# Fitting a helical minibinder to a THD domain-containing protein

How can a small protein cover greasy side chains while accommodating the charges beside them? The target, a THD domain-containing protein from Euteleosteomorpha, presents a helix that mixes nonpolar residues with lysines and arginines, alongside largely hydrophobic strands. The binder meets this surface with 66 residues in three helices.

Target sequence: MSKTREDMKQSAFQRAQSSLKSFSRRVKREQSSCRAPISFLQLRANTNKQPDRRGNITVIPWTVSAQRGNTISQKENRIVVQEDGYYLVFGQVLFEGQRAFMGYVIQSWSSTEAETRPTELLRCLQDITVGAHDNTCYTAGTVHLLQGDELEMVVPFRPSALISLEADSTFFGLIQLN

Starting binder: SKELRRALKELRGYIAVLRMLGHHQVADFLSQLADIMEEAGRKGQEEIVDLIANFALMIMESFERQ

This is the structural model for those sequences.
């Protein structure tokens, strides 16, 4: 039983991986000329720093993992957009530690509002168990952002739960859609 | 395109296996990406589909390493 389920997963993974890579190679070959590149930014947890506690929240120390174009950039631990538009916002955090409900919010600060309070864009909640691979909290969504908006990920501080600093496990980013 | 339809079919197949094995959060996440890829593909936005496809690949590969 477990061998058959693992074989099914490996086969499905390999077929999906191969098909996605084949599609991507064709697209890159066909679009190599005159089109402006799509802007994106992906941050990953900076393994050389410790998360910073500010009151009842934890601030993850981000570093750039991948970036293209000039309309999305890192400013300290926030992402700044330079164009109005629709964006795919995504996040992933791997939590470790004692059993707890953990999660995060991705929120934006408007550069044009006189009163400054954040707008919640996305939220993720996870029931954390020790040693489980499913302690990763994923979210993504399409949002409209305005020039100068700044995005941040906010993690509630919990003494019984830790954030993995493994860079491939914790990341935060944007892809410009139009 | 035929390549995109094949890629979406195989990705959704992997998602179904992940759900069967109880990995609902990563499956839901990949399904959301697949839905965005399908919509962007229907609009002819293959550059966006490619970026999301590479993001999906990164998620899948990271998950399988854990």
């Amino acid at each position: 039983m477990s061998k058959t389920r693992e074989d099914m997963k490996q086969s499905a993974f390999q077929r999906a991986q191969s098909s996605l890579k084949s599609f991507s190679r064709r697209v890159k070959r066909e679009q190599s000329s005159c089109r402006a590149p799509i802007s994106f930014l992906q941050l990953r947890a900076n393994t050389n720093k410790q998360p910073d506690r500010r009151g009842n929240i934890t601030v993850i120390p981000w570093t750039v993992s991948a970036q293209r174009g000039n309309t999305i950039s890192q400013k300290e631990n926030r992402i700044v957009v330079q164009e109005d538009g629709y964006y795919l916002v995504f996040g992933q955090v791997l939590f470790e530690g004692q059993r707890a409900f953990m999660g995060y919010v991705i929120q934006s600060w408007s550069s044009t509002e006189a009163e400054t309070r954040p707008t919640e864009l996305l939220r993720c909640l996870q029931d954390i168990t020790v040693g489980a691979h499913d302690n990763t909290c994923y979210t993504a969504g399409t949002v409209h952002l305005l020039q100068g908006d700044e995005l941040e990920m906010v993690v509630p501080f919990r003494p019984s739960a830790l954030i993995s600093l493994e860079a491939d496990s914790t990341f935060f980013g944007l892809i410009q859609l139009n | 395109s035929k390549e995109l339809r094949r890629a979406l079919k195989e990705l959704r197949g992997y998602i179904a296996v992940l759900r069967m094995l109880g990995h609902h959060q990563v499956a839901d996440f990949l399904s959301q990406l697949a839905d965005i890829m399908e919509e962007a593909g229907r609009k002819g936005q293959e550059e966006i589909v490619d970026l999301i496809a590479n993001f999906a690949l990164m998620i899948m590969e990271s998950f399988e390493r854990q």

All structures and outcomes here are computed, so each verdict reflects a predicted interface score, not a measured affinity. Each mutant is built on the running best, initially the starting binder, and compared with it.

## 1. L18R, E61W and Q66T

Problem: Binder Leu18 in helix 1 rests against target Lys9. Binder Glu61 in helix 3 touches target Phe13, hydrogen-bonds to Gln17 and pairs with Lys21, while the binder's terminal Gln66 grazes target Ser169. How do arginine, tryptophan and threonine fare in their places?

Solution: The mutant scores far below the running best. Binder Arg18 puts positive charge beside target Lys9, binder Trp61 keeps only target Phe13, and binder Thr66 has no steady partner. Repulsion and lost polar bonds probably contribute, though their shares are unknown.

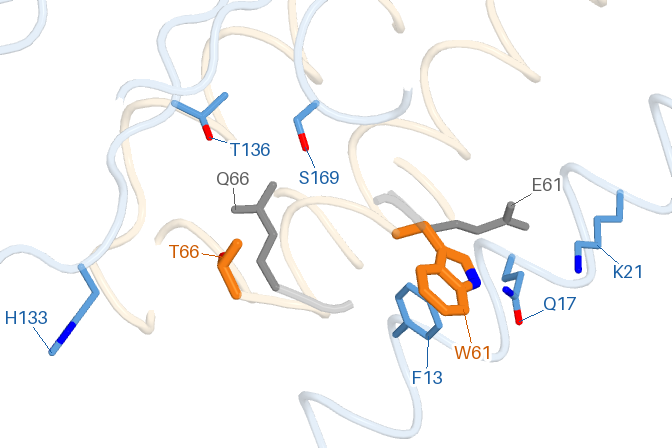
E61W and Q66T near target Phe13, Gln17, Lys21 and Ser169, with old side chains gray, new ones orange and target residues blue. Only one of the repeated predictions is pictured each time, with dashes for its possible hydrogen bonds; a bond that most other predictions lack is treated as absent in the text.

## 2. M20I, I36R and S62W

Problem: Binder Met20 in helix 1 contacts target Met8, binder Ile36 in helix 2 meets target Leu88, and binder Ser62 in helix 3 skims target Asp168. What comes of one swap in each helix?

Solution: Together they score below the running best. Binder Trp62 lies against target Asp168 and Ser169, but the binder's Ile20 and Arg36 only brush target Arg5 and Thr142, respectively. The lost hydrophobic packing may outweigh what tryptophan adds.

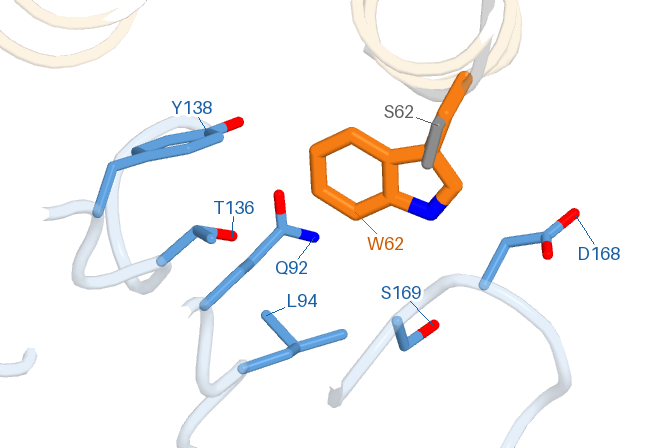
S62W with target Gln92, Tyr138, Asp168 and Ser169.

## 3. A40Y

Problem: Binder Ala40 in helix 2 has no consistent contact with the target. Does a much larger tyrosine change anything?

Solution: This mutant scores above the running best, and A40Y is carried forward. Binder Tyr40 reaches target Leu177, and binder Glu46 gains contact with target Phe23. The ring likely covers nonpolar surface that a methyl group cannot reach.

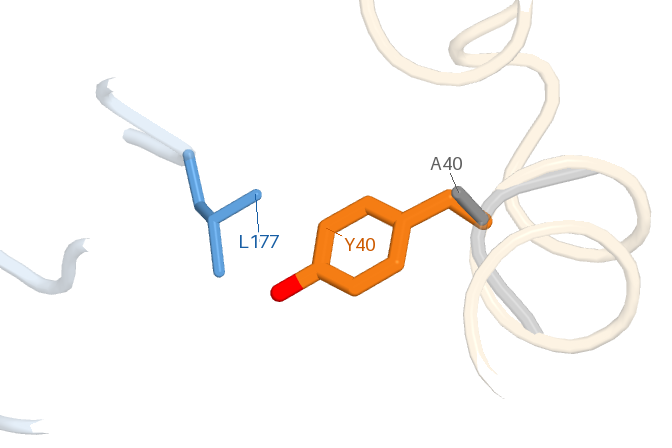
A40Y beside target Leu177.

## 4. E46F, E47Y and I59Y

Problem: In helix 3, binder Glu46 touches target Phe23 and forms a salt bridge with Arg26, though it also lies near target Glu30. Binder Glu47 meets target Gln31 and pairs with Arg35, while binder Ile59 contacts target Tyr138 and Phe171. What if all three become aromatic?

Solution: The score falls far below the running best. The binder's Phe46, Tyr47 and Tyr59 touch target Phe23, Ile38 and Tyr138, respectively. Both salt bridges disappear, as does binder Ser1's hydrogen bond to target Arg26. The rings seem a poor exchange for those polar interactions.

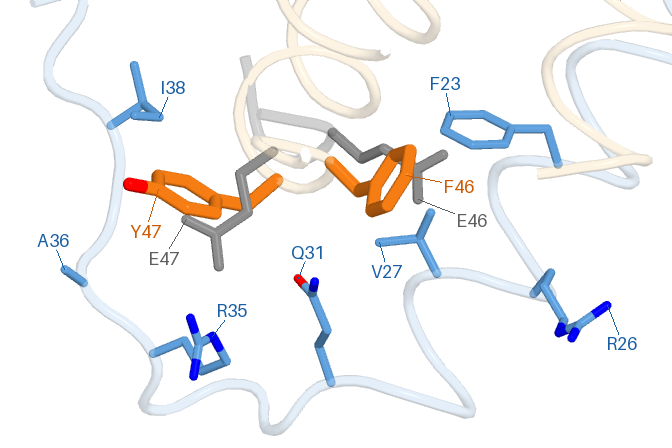
E46F and E47Y among target Phe23, Arg26, Arg35 and Ile38.

## 5. L21N, H23K and V49A

Problem: Binder Leu21 in helix 1 lies along target Arg5 and Lys9, binder loop residue His23 grazes target His133, and binder Val49 in helix 3 meets target Phe23. Where do asparagine, lysine and alanine leave the design?

Solution: It scores below the running best. Binder Ala49 still reaches target Phe23, but the binder's Asn21 and Lys23 make only glancing contacts, and its Val17 and Met20 lose target Met8. Looser packing at the end of helix 1 is one plausible cause.

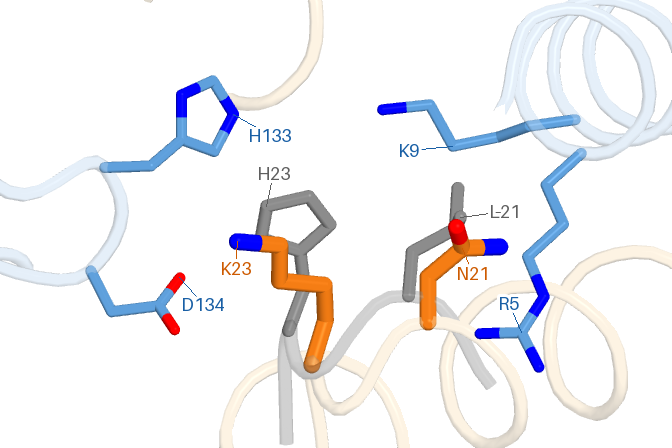
L21N and H23K near target Arg5, Lys9, His133 and Asp134.

## 6. M20I

Problem: Binder Met20 leans on target Met8. What does the isoleucine swap from mutant 2 do alone?

Solution: It scores about level with the running best and is not kept. Binder Ile20 gives up that packing and merely skims target Arg5. The methionine contact therefore looks dispensable, which points toward I36R, S62W or the combination as the trouble in mutant 2.

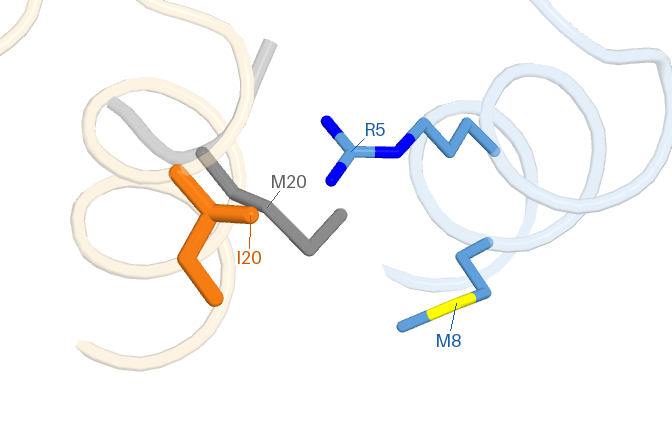
M20I with target Arg5 and Met8.

## 7. I48R

Problem: Binder Ile48 in helix 3 sits against target Ile38 and Leu177. How does arginine, with its long stem and charged tip, compare?

Solution: The arginine mutant scores below the running best. Binder Arg48 keeps both partners and adds hydrogen bonds to the backbone of target Gln176 and Leu177. Elsewhere, however, binder Ile52 loses target Leu88 and binder Gln32 loses target Ala140. Accommodating arginine may disturb the fit along the strands.

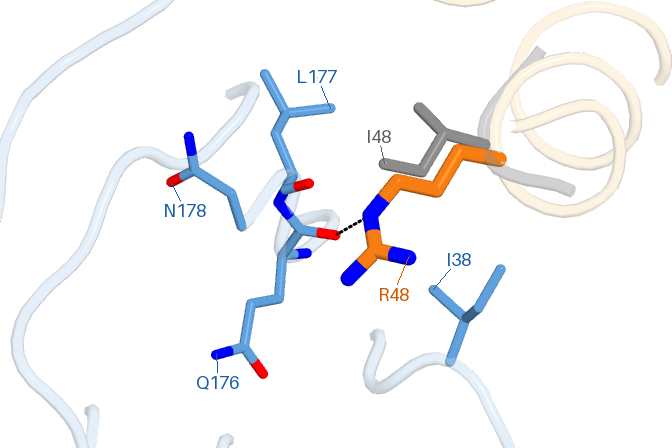
I48R beside target Ile38, Gln176 and Leu177.

## 8. L11V

Problem: Binder Leu11 in helix 1 makes only faint contact with target Ala16 and Leu20. Does shortening it to valine matter?

Solution: The score is essentially unchanged, so the running best stands. Binder Val11 settles against target Leu20, suggesting that either aliphatic side chain fits.

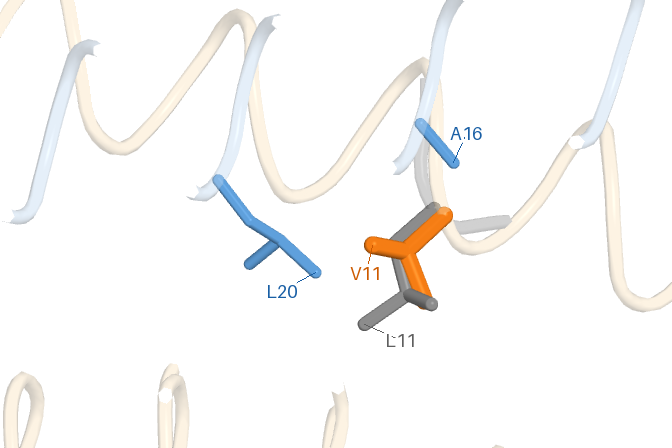
L11V with target Ala16 and Leu20.

## 9. I36M, M60Y and F63L

Problem: Binder Ile36 now just brushes target Leu88. In helix 3, binder Met60 contacts target Phe13, Ala16 and Leu20, and binder Phe63 meets target His133. What follows from reshaping these hydrophobic side chains?

Solution: The combination scores below the running best. Binder Met36 reaches target Leu88 and Ala140, binder Tyr60 adds target Gln17, and binder Leu63 grazes target Tyr138. Meanwhile, binder Glu61 loses target Phe13 and its salt bridge to Lys21. Tyrosine may crowd its neighbour, but no mutant tests it alone.

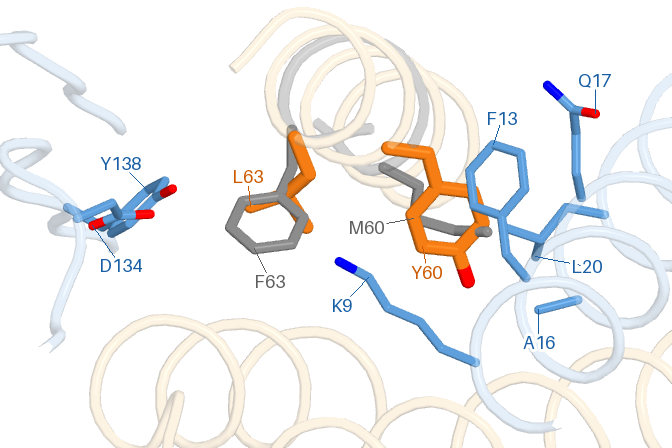
M60Y and F63L among target Phe13, Ala16, Gln17, Leu20 and Tyr138.

## 10. Q32E

Problem: Binder Gln32 in helix 2 rests on target Ala140 and hydrogen-bonds to its backbone. What happens when the amide becomes a carboxylate?

Solution: The swap scores above the running best, so Q32E joins A40Y. Binder Glu32 hardly touches target Ala140, the backbone bond is gone, and binder Asn54 loses its hydrogen bond to target Ser24. These contacts do not explain the gain.

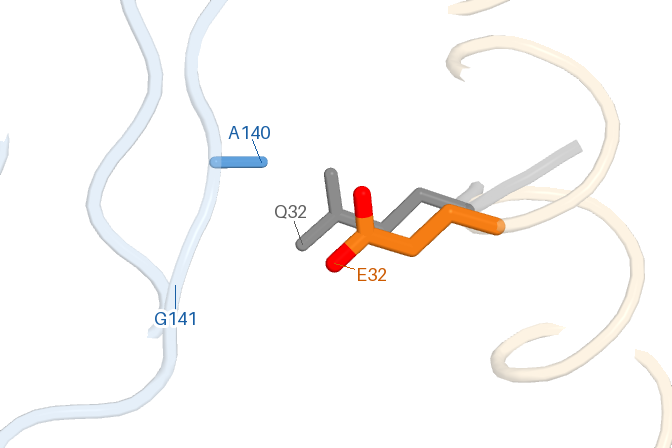
Q32E near target Ala140 and Gly141.

## 11. F29V, F55V and F63H

Problem: Binder Phe29 in helix 2 spans target Tyr138, Thr139 and Ala140. In helix 3, binder Phe55 meets target Phe90 and Phe171, while binder Phe63 now skims target Lys9 and Tyr138. How do two valines and a histidine compare?

Solution: They score above the running best, and all three are carried forward. Binder Val29 retains target Tyr138 and Thr139, binder Val55 retains target Phe90, and binder His63 hydrogen-bonds to target Lys9. Binder Leu33 gains target Leu88 and Ala140. Smaller side chains may let the helices settle against the strands, although no single swap can take the credit.

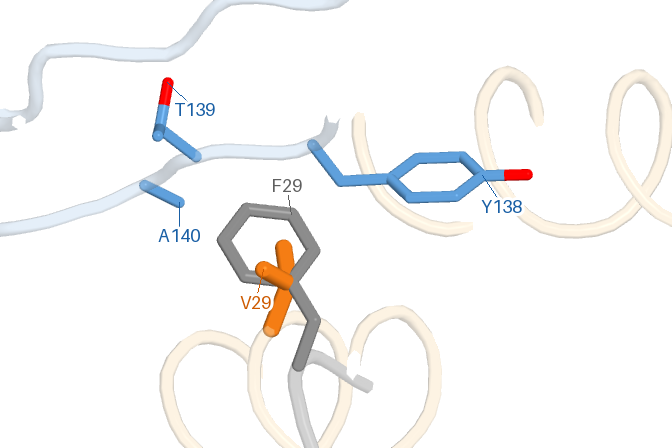
F29V beside target Tyr138, Thr139 and Ala140.

## 12. D50A

Problem: Binder Asp50 in helix 3 hydrogen-bonds to target Ser24, touches Val27 and forms a salt bridge with Lys28. What does trimming it to alanine do?

Solution: The mutant scores about even with the running best and is set aside. Binder Ala50 keeps only target Val27, while binder Asn54 regains its bond to target Ser24, perhaps offsetting the loss.

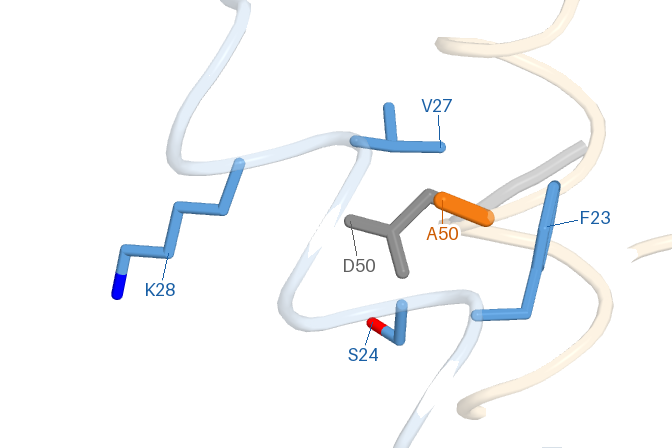
D50A with target Ser24, Val27 and Lys28.

## 13. E10I

Problem: Binder Glu10 in helix 1 lies against target Arg15, Ala16 and Ser19, pairing its charge with the arginine. How does nonpolar isoleucine fare?

Solution: It scores much the same as the running best, and glutamate stays. Binder Ile10 still contacts target Arg15 and Ala16. The salt bridge may contribute little overall, since pairing charges costs them some favorable contact with water.

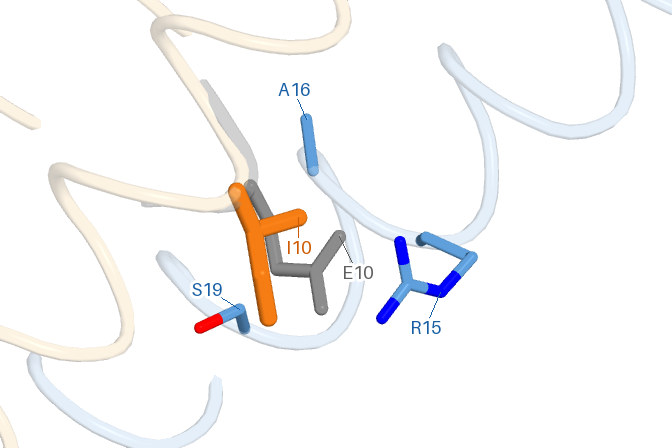
E10I near target Arg15, Ala16 and Ser19.

## 14. H23E, Q25E and Q45N

Problem: In the binder's loops, His23 brushes target Lys9, His133 and Asp134, and binder Gln45 grazes target Leu177. Binder Gln25 in helix 2 touches target Tyr138 and bonds to its backbone. What do two acids and a shorter amide bring?

Solution: The mutant roughly ties the running best and is not adopted. Binder Glu23 forms a salt bridge with target Lys9, binder Glu25 bonds instead to target Gln126, and binder Asn45 has no lasting contact. Gains and losses may cancel, or each may be small.

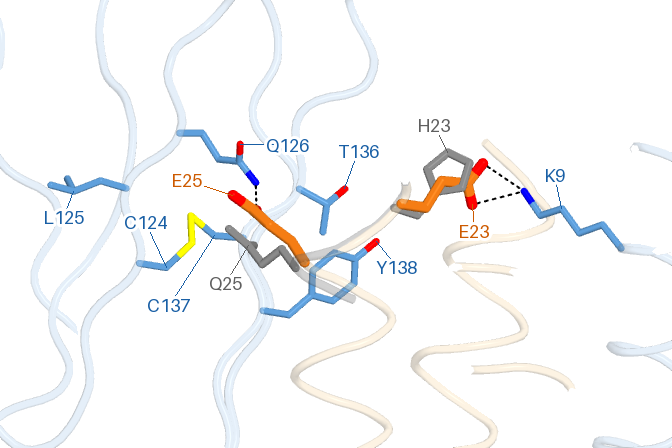
H23E and Q25E among target Lys9, Gln126 and Tyr138.

## 15. L11F, L33K and E46R

Problem: Binder Leu11 skims target Ala16, binder Leu33 in helix 2 covers target Leu88 and Ala140, and binder Glu46 touches target Phe23 while pairing with Arg26. What results from adding a ring and two positive side chains?

Solution: This mutant scores far below the running best. The prediction cannot place it reliably on the target, so its contacts are unknown. Possible causes include crowding by phenylalanine, lysine's charge on a hydrophobic patch, and repulsion between binder Arg46 and target Arg26.

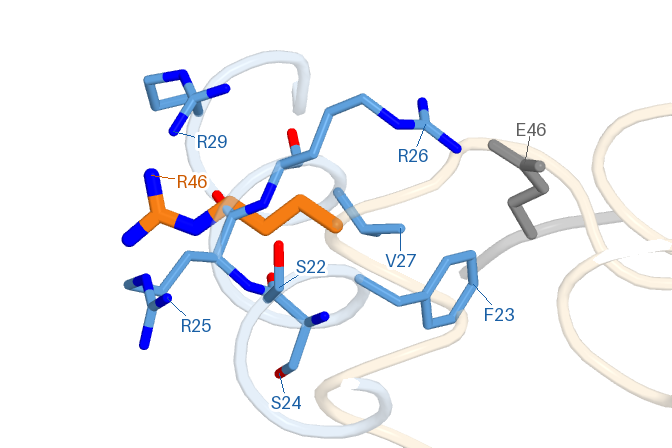
E46R laid onto the running best's pose, near target Phe23, Arg25, Arg26 and Arg29.

## 16. R65N

Problem: Binder Arg65, at the end of helix 3, hydrogen-bonds to the backbone of target Asp168. Does a shorter, neutral asparagine make a difference?

Solution: The score stays about level, and the running best is retained. Binder Asn65 finds no steady partner, so the original bond probably adds little.

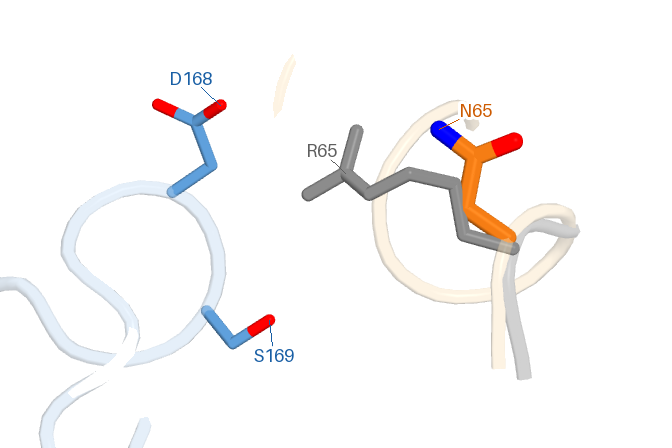
R65N beside target Asp168 and Ser169.

## What this target wants from a binder

The overall best is mutant 11, which carries F29V, Q32E, A40Y, F55V and F63H. It scores far above the starting binder, and its interface is predicted with confidence.

Final binder: SKELRRALKELRGYIAVLRMLGHHQVADVLSELADIMEEYGRKGQEEIVDLIANVALMIMESHERQ

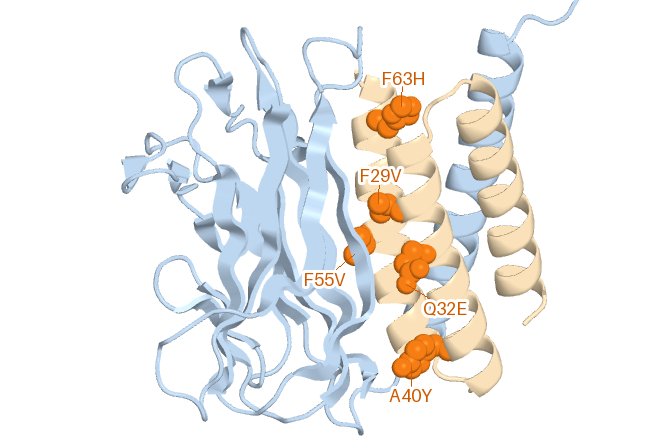
The whole final complex, with the target pale blue, the binder pale orange and side chains that differ from the start as orange spheres.

Against the target's strands, the predictions favor hydrophobic side chains sized to the space. The binder's Val29, Leu33, Ile48, Leu51, Ile52 and Val55 form this face, and its Tyr40 extends it to target Leu177. The two valines and binder His63 are supported only as a group, while binder Glu32 is favored for reasons that remain unclear.

Along the target's helix, the predictions favor nonpolar packing bordered by acids. The binder's Tyr14, Val17, Leu21, Val49 and Met60 supply packing, and its Glu46 and Glu61 pair with target Arg26 and Lys21, though the case for those acids comes from combined swaps. Binder positions 10, 11, 20, 50 and 65 tolerate the single swaps tried.

The predictions argue against a positive charge at binder position 48 and, less directly, at 33 and 36. They also disfavor combinations that set positive side chains beside target Lys9 or Arg26, or that trade the acids at binder positions 46 and 61 for aromatic rings.